# Tuning a nanobody against an Actinomycetes thioesterase superfamily protein

The target was a thioesterase superfamily protein from Actinomycetes.

Target sequence: MAVYRHRVRYHEADAQGFLFNSRYLELADVAMTEFFRSLGWPYRELIACGADPAVVSAHVTYVKPARFDDVLDVDVRCSRVGRSSFQLDMTVTRDADTIALMELVYVNVDAEAARSRPLPEAVAEVLRECAARSANDGEDG

Starting nanobody, numbered sequentially rather than by an antibody scheme: QLQLVESGGGLVQAGGSMRLSCAASRNTSIRYMGWHRQAPGKQRELVAKIFRSGAAYADSVKGRFTISRDNTKNTVYLQMNSLKVEDTAVYYCAAFILSERREYWGQGTQVTVSS

Folding the sequences together gives this model.
Amino acid sequence: MAVYRHRVRYHEADAQGFLFNSRYLELADVAMTEFFRSLGWPYRELIACGADPAVVSAHVTYVKPARFDDVLDVDVRCSRVGRSSFQLDMTVTRDADTIALMELVYVNVDAEAARSRPLPEAVAEVLRECAARSANDGEDG
Amino acid sequence: QLQLVESGGGLVQAGGSMRLSCAASRNTSIRYMGWHRQAPGKQRELVAKIFRSGAAYADSVKGRFTISRDNTKNTVYLQMNSLKVEDTAVYYCAAFILSERREYWGQGTQVTVSS
Repeated sequence: MAVYRHRVRYHEADAQGFLFNSRYLELADVAMTEFFRSLGWPYRELIACGADPAVVSAHVTYVKPARFDDVLDVDVRCSRVGRSSFQLDMTVTRDADTIALMELVYVNVDAEAARSRPLPEAVAEVLRECAARSANDGEDG
Repeated sequence: QLQLVESGGGLVQAGGSMRLSCAASRNTSIRYMGWHRQAPGKQRELVAKIFRSGAAYADSVKGRFTISRDNTKNTVYLQMNSLKVEDTAVYYCAAFILSERREYWGQGTQVTVSS
């Protein structure tokens, strides 16, 4: 299920008329925020409880171009949960077409200390539940 | 349709303790229960949230406040110790129903910490 729907804006298209490659990372950021919101964790509550995720790795596969005025759906799955880190896998679609695939790895940080720290247990619990549900739903395919 | 009824607020001296309670009218589909607070002129903020197997606390209250849940009574409690004047706020009970993707709120209860 998509957590974010985005209509490509005029200023987001490059000289070729395609959604510029870096804009996909902006979509990923919004989708990450909407993913947590859909689980009952609005961003302010995450921060208040010591969950301050920073991107440490992003891998984007551009399958097909998106163009001005296309409506894109972004679906988010949690595929891995570690002690201080987690991975979100995102699929960008236009109707039935896959436009892009994204794999983002996040680490929970203490910004003042510039160091990683463990995920708060309540947040880790929700992420582990999402990862287990995704594995079960996908195992038959 | 879910109703949340808070109790236990009032006036307390700094350094004191207070316990808030919140009863839910039913327990079906409640994913989380918790407490938020809003001080005059400030935005509402999370205080604590409880899951089936754990709890999360805002950093500002960690070590002083404890959230607990009585599943047989559909009631969540907030034990507030070592209260500070900065804890003065209206405290709201909240419950999240995942199937509705919706958060329900109580009417709020005033907690006033005097110096």

All structures and mutation effects here were computed, and none was measured by experiment.

## The CDRs around target Leu39 to Cys49

The first mutant was Y32F+K49L+S53G. Binder Tyr32 and Lys49 had hydrogen-bonded to the backbones of target Leu39 and Gly40, respectively. Lys49 also lay against target Trp41 and formed a salt bridge with Glu45, while binder Ser53 hydrogen-bonded to target Glu125. The mutations left the nanobody with far weaker predicted binding than the starting design, which remained the current lead. No reliable pose emerged. Removing three polar groups plausibly cost their bonds, though no single mutation could be blamed.

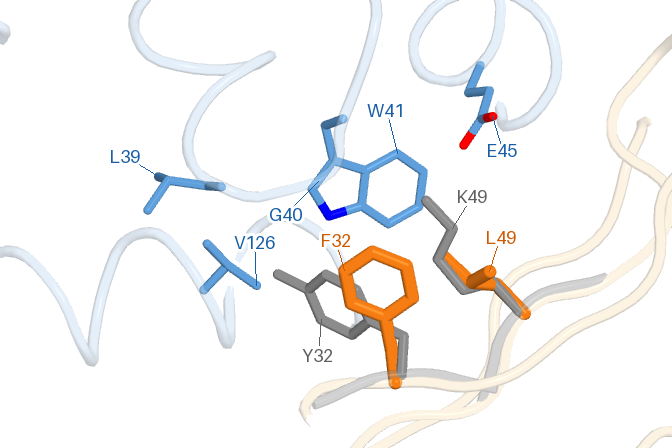
Y32F and K49L overlaid on the earlier pose, with old side chains gray, new ones orange, and target residues, including Leu39, Trp41 and Glu45, blue. The close-ups each come from a single predicted structure, whose polar contacts are dashed; some don't hold up in repeat predictions, and the text doesn't count them.

K49H+S53E+F96L revisited two of those positions and added binder Phe96, which had rested on target Leu39 and Gly40. Recognition was predicted to deteriorate sharply, and the binder could not be placed with confidence. Histidine would be a short, mostly neutral substitute for lysine, and the new glutamate may have repelled target Glu125.

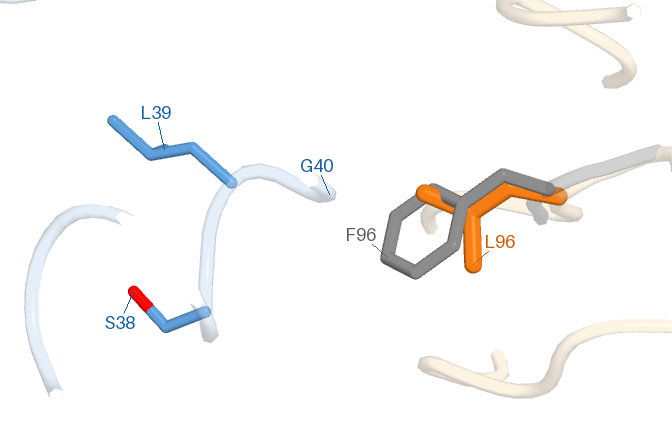
F96L overlaid on the earlier pose beside target Ser38, Leu39 and Gly40.

A55I+A56Q enlarged binder Ala55, which had no steady contact, and Ala56, which touched target Cys49. Afterward, the modelled binder held on more loosely than the current lead. Its pose was uncertain, so crowding was only a possible explanation.

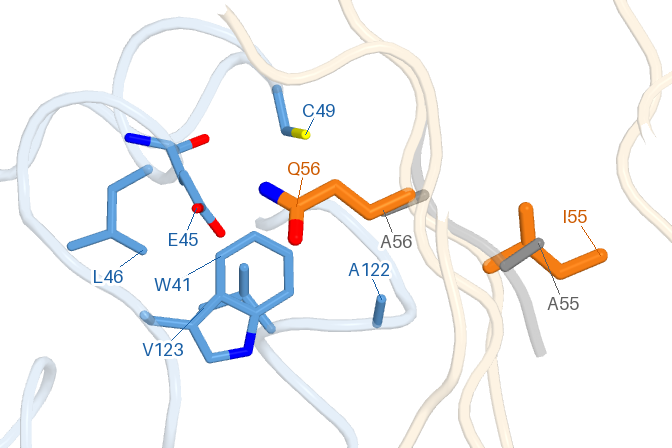
A55I and A56Q overlaid on the earlier pose near target Trp41, Cys49 and Ala122.

F51Y+F96Y added hydroxyls to two binder rings: Phe51, against target Trp41 and Ala122, and Phe96, against target Leu39 and Gly40. The pair was predicted to leave binding much weaker. No dependable pose showed why, but either hydroxyl might have been buried without a partner.

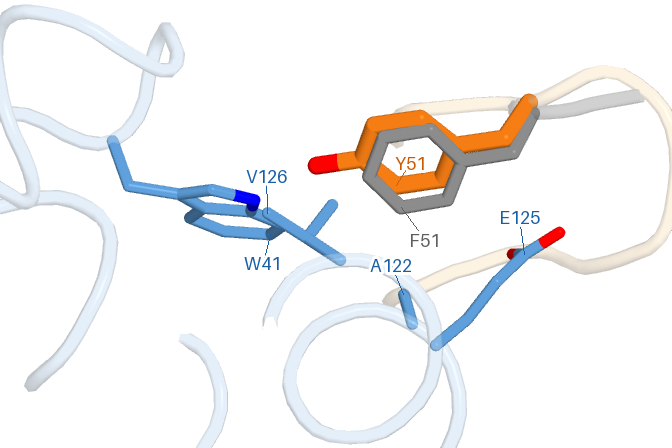
F51Y overlaid on the earlier pose among target Trp41, Ala122, Glu125 and Val126.

Y32H+R101I replaced binder Tyr32, beside target Leu39 and Gly40, and binder Arg101, which leaned on target Ser38 and hydrogen-bonded to it. Computed recognition deteriorated greatly, with no convincing pose. Both hydrogen bonds may have been lost, since histidine has less reach than tyrosine and isoleucine's side chain is nonpolar.

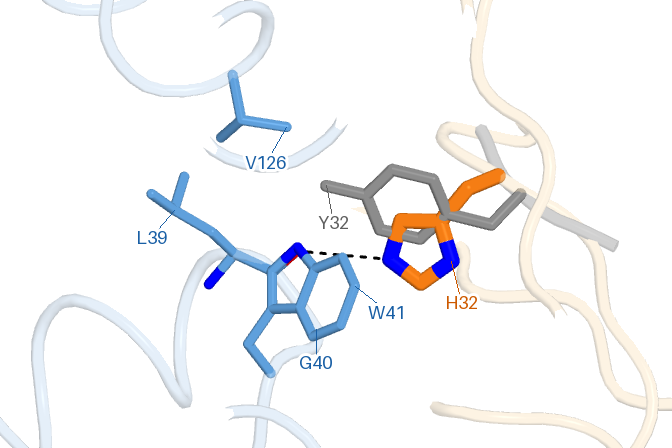
Y32H with target Leu39, Gly40, Trp41 and Val126.

## CDR2 and the target helix carrying Glu121 to Glu129

F51Y was then tried alone, changing the ring that met target Trp41 and Ala122. The modelled binder held on far more loosely than the current lead and had no trustworthy pose. In this background, one hydroxyl was enough to do the damage, perhaps because it could not reach a polar partner.

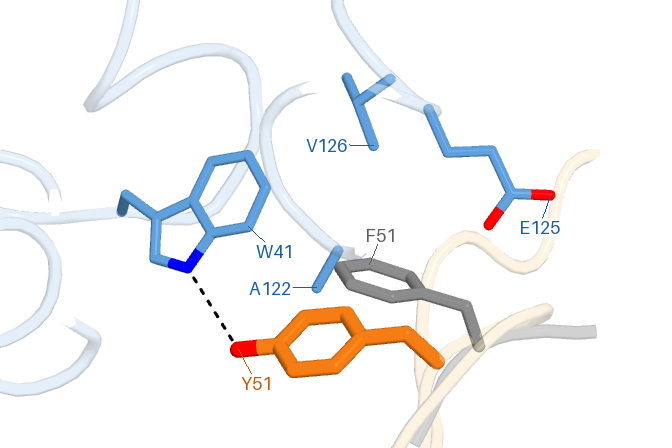
F51Y with target Trp41, Ala122, Glu125 and Val126.

G54A added a methyl group to binder Gly54, which had made no steady contact. It left the nanobody with far tighter predicted binding, and this mutant became the current lead. Ala54 nestled against target Glu121 and Glu125, and binder Ala55 gained a backbone-to-backbone hydrogen bond with target Ala122. Binder Phe51 traded target Ala122 for Glu125, while binder Ser53 lost its hydrogen bond and Tyr32 its contact with target Gly40. Alanine probably filled a small gap and stiffened the loop against the helix.

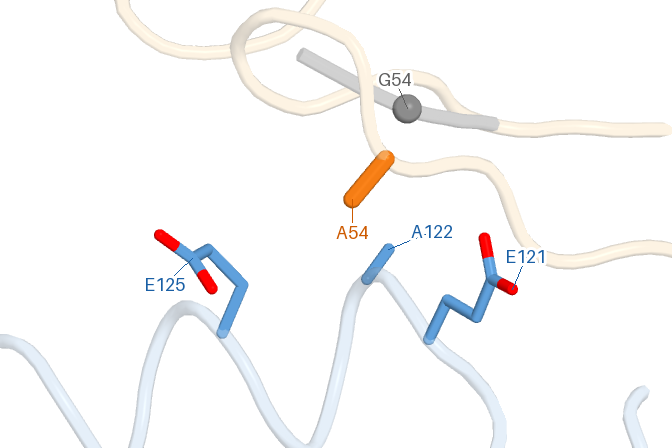
G54A with target Glu121, Ala122 and Glu125.

R31D+F51Y+R52K came next. Binder Arg31 had formed a salt bridge with target Glu129 while sitting near target Arg133. Binder Phe51 lay on target Glu125 and Val126, and binder Arg52 paired with both glutamates. Recognition was predicted to improve, and all three mutations were carried forward.

Tyr51 hydrogen-bonded to target Glu129, Lys52 kept a salt bridge to it, and Asp31 had no steady contact. Binder Leu46, Leu98 and Arg101 gained packing on target Cys49, Leu39 and Ser38, respectively, although Tyr32 lost its bond to the target backbone. The tyrosine that had hurt earlier now had a partner, possibly because G54A or the accompanying mutations had changed its surroundings. Its own contribution was not isolated.

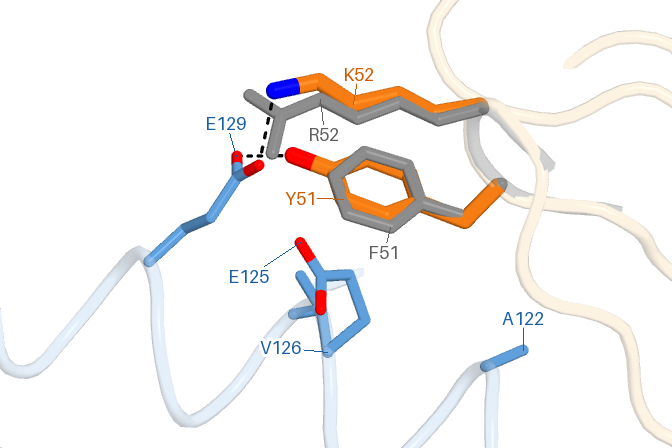
F51Y and R52K with target Ala122, Glu125, Val126 and Glu129.

Y51F+A54L+Y57W removed the hydroxyl bonded to target Glu129, enlarged the alanine against target Glu121 and Glu125, and replaced binder Tyr57, which only grazed target Ala48 and Cys49. The modelled binder then held on more loosely than the current lead. Leu54 added contact with target Ala122, and Trp57 stayed peripheral. Despite some new polar contacts elsewhere, the hydroxyl's bond disappeared, as did binder Ala55's backbone bond and binder Asp59's salt bridge with target Arg117. Leucine may have wedged the loop away from the helix.

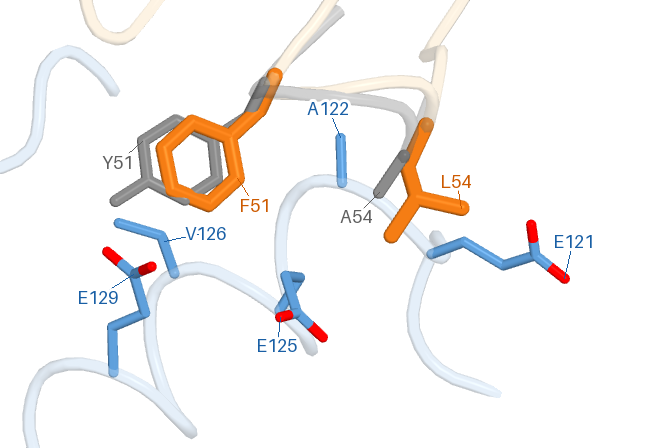
Y51F and A54L with target Glu121, Ala122, Glu125 and Glu129.

## Both sides of target Trp41

K52G+F96Y changed binder Lys52, paired with target Glu129, and binder Phe96, resting on target Gly40. Predicted binding was left about as tight, and the current lead stayed. Gly52 had no steady contact, while Tyr96 hydrogen-bonded to the backbones of target Arg37 and Ser38 and packed more broadly. A gain may have offset a loss, or both may have mattered little.

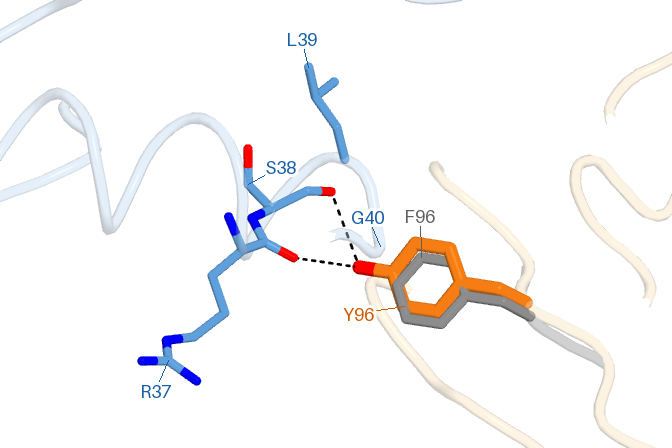
F96Y with target Arg37, Ser38, Leu39 and Gly40.

Y32N+K52D+Y57K altered binder Tyr32, which by now hydrogen-bonded to target Trp41 and lay against it and Val126, along with the binder's salt-bridging Lys52 and peripheral Tyr57. Recognition was predicted to deteriorate severely. Asn32 only brushed target Leu39 and Gly40, Asp52 had no steady partner, and Lys57 scarcely reached target Cys49. Binder Leu46 and Ala56 also came off target Trp41. Losing the ring at position 32 may have loosened that cluster, and aspartate would be a poor match for the acidic helix.

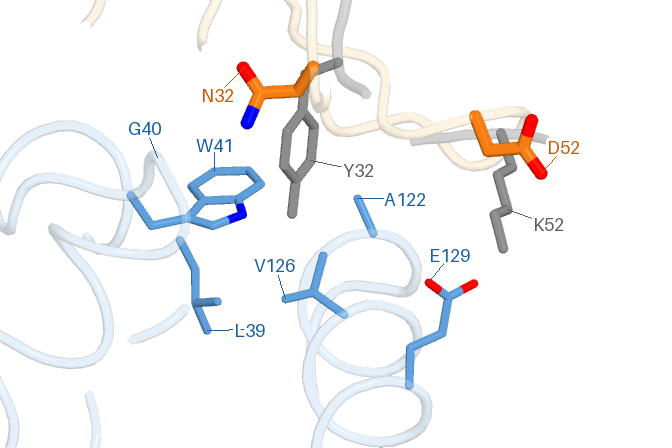
Y32N and K52D with target Leu39, Trp41, Val126 and Glu129.

A56R+R101A replaced binder Ala56, tucked against target Trp41 and Cys49, and binder Arg101, lying on target Ser38. Afterward, the computed hold was far looser than the current lead's, and no pose was reliable. Arginine may have been too bulky for position 56, as glutamine perhaps had been, but neither was tested alone.

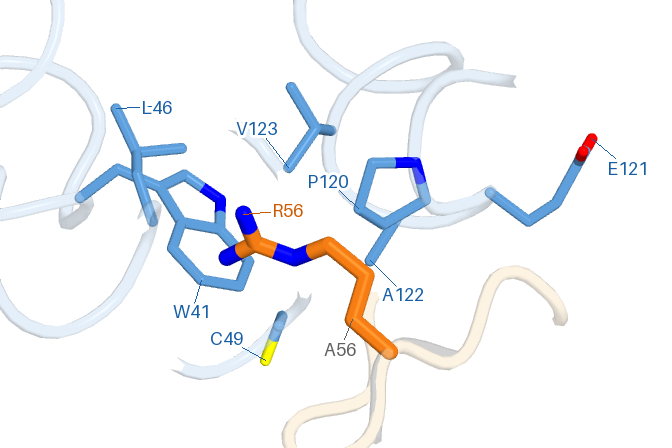
A56R overlaid on the earlier pose near target Trp41, Cys49 and Ala122.

## CDR3 along target Ser38 to Glu45

R101N shortened the binder side chain lying on target Ser38. It was expected to leave binding about as tight, and was not kept. Asn101 made no steady contact, while binder Tyr32 regained its bond to the backbone of target Leu39. The arginine seemed dispensable, which pointed toward A56R as the previous mutant's main problem.

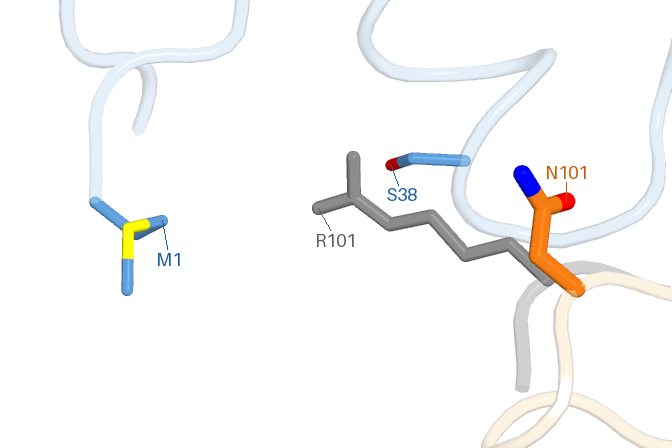
R101N with target Met1 and Ser38.

L98I+E103Y changed binder Leu98, which touched target Leu39, and binder Glu103, which sat near the similarly charged target Glu45. Predicted recognition improved, making this the current lead. Ile98 kept the leucine's contact, while Tyr103 lay against target Glu45 and hydrogen-bonded to it. Binder Tyr32 bonded to the backbone of target Leu39, binder Gln43 bonded to target Arg44, and binder Tyr51 reached target Ala122. Exchanging repulsion for a hydrogen bond was a likely reason, although the mutations were not separated.

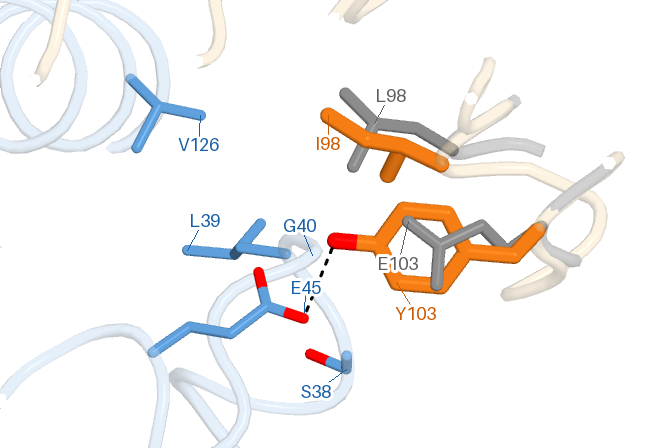
L98I and E103Y with target Leu39, Gly40 and Glu45.

Y57F removed the hydroxyl from the binder ring skimming target Ala48 and Cys49. The modelled binder held on about as tightly as the current lead, which was retained. Phe57 was equally peripheral, suggesting the hydroxyl did little, and binder Tyr51 lost contact with target Ala122 at no evident cost.

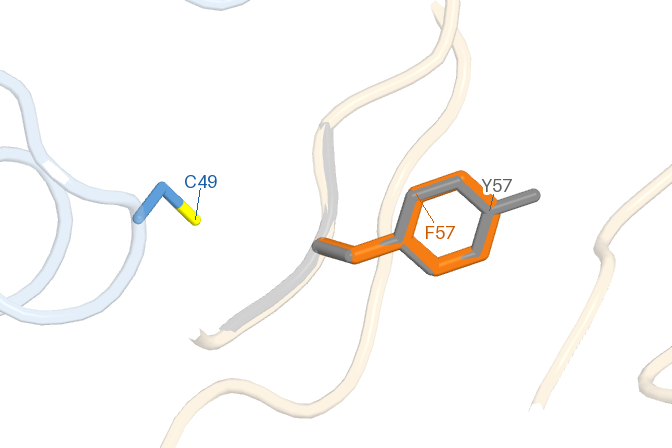
Y57F beside target Cys49.

R101Q again replaced the binder arginine on target Ser38. Predicted binding was left essentially as tight, and the mutation was not adopted. Gln101 kept that contact and added a hydrogen bond to the serine's backbone, so the contacts did not explain the lack of gain.

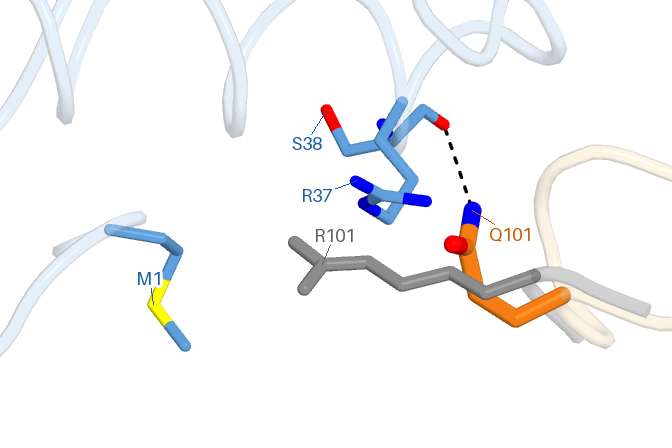
R101Q with target Met1, Arg37 and Ser38.

## The whole interface

The best design carried R31D+F51Y+R52K+G54A+L98I+E103Y. It had a confidently modelled interface and far better predicted binding than the start.

Final sequence: QLQLVESGGGLVQAGGSMRLSCAASRNTSIDYMGWHRQAPGKQRELVAKIYKSAAAYADSVKGRFTISRDNTKNTVYLQMNSLKVEDTAVYYCAAFIISERRYYWGQGTQVTVSS

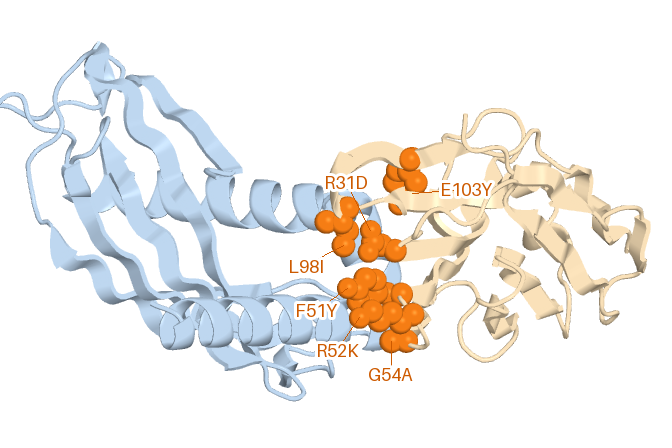
The final complex, with the target pale blue, the binder pale orange and side chains that differ from the start as orange spheres.

Along the target helix from Glu121 to Glu129, the predictions favored a close-fitting CDR2. Alanine at binder position 54 was the only gain traced to one mutation, and it came with backbone bonding by binder Ala55. Tyrosine suited position 51 only in a background where it reached target Glu129, which also paired with binder Lys52.

Around target Trp41, the favored design kept binder Tyr32 for its ring and hydroxyl, Leu46 for hydrophobic packing and a small Ala56. It met target Glu45 with a positive charge and hydrogen-bond donors from binder Lys49, His36 and Tyr103, and covered target Leu39 and Gly40 with the binder's hydrophobic Ile98 and Phe96. Binder positions 57 and 101 tolerated the single substitutions tried.

On the less certain evidence of combined mutations, the predictions favored avoiding bulk at binder positions 54 to 56, keeping acidic side chains away from the target's glutamates, and leaving binder Tyr32 and Lys49 intact.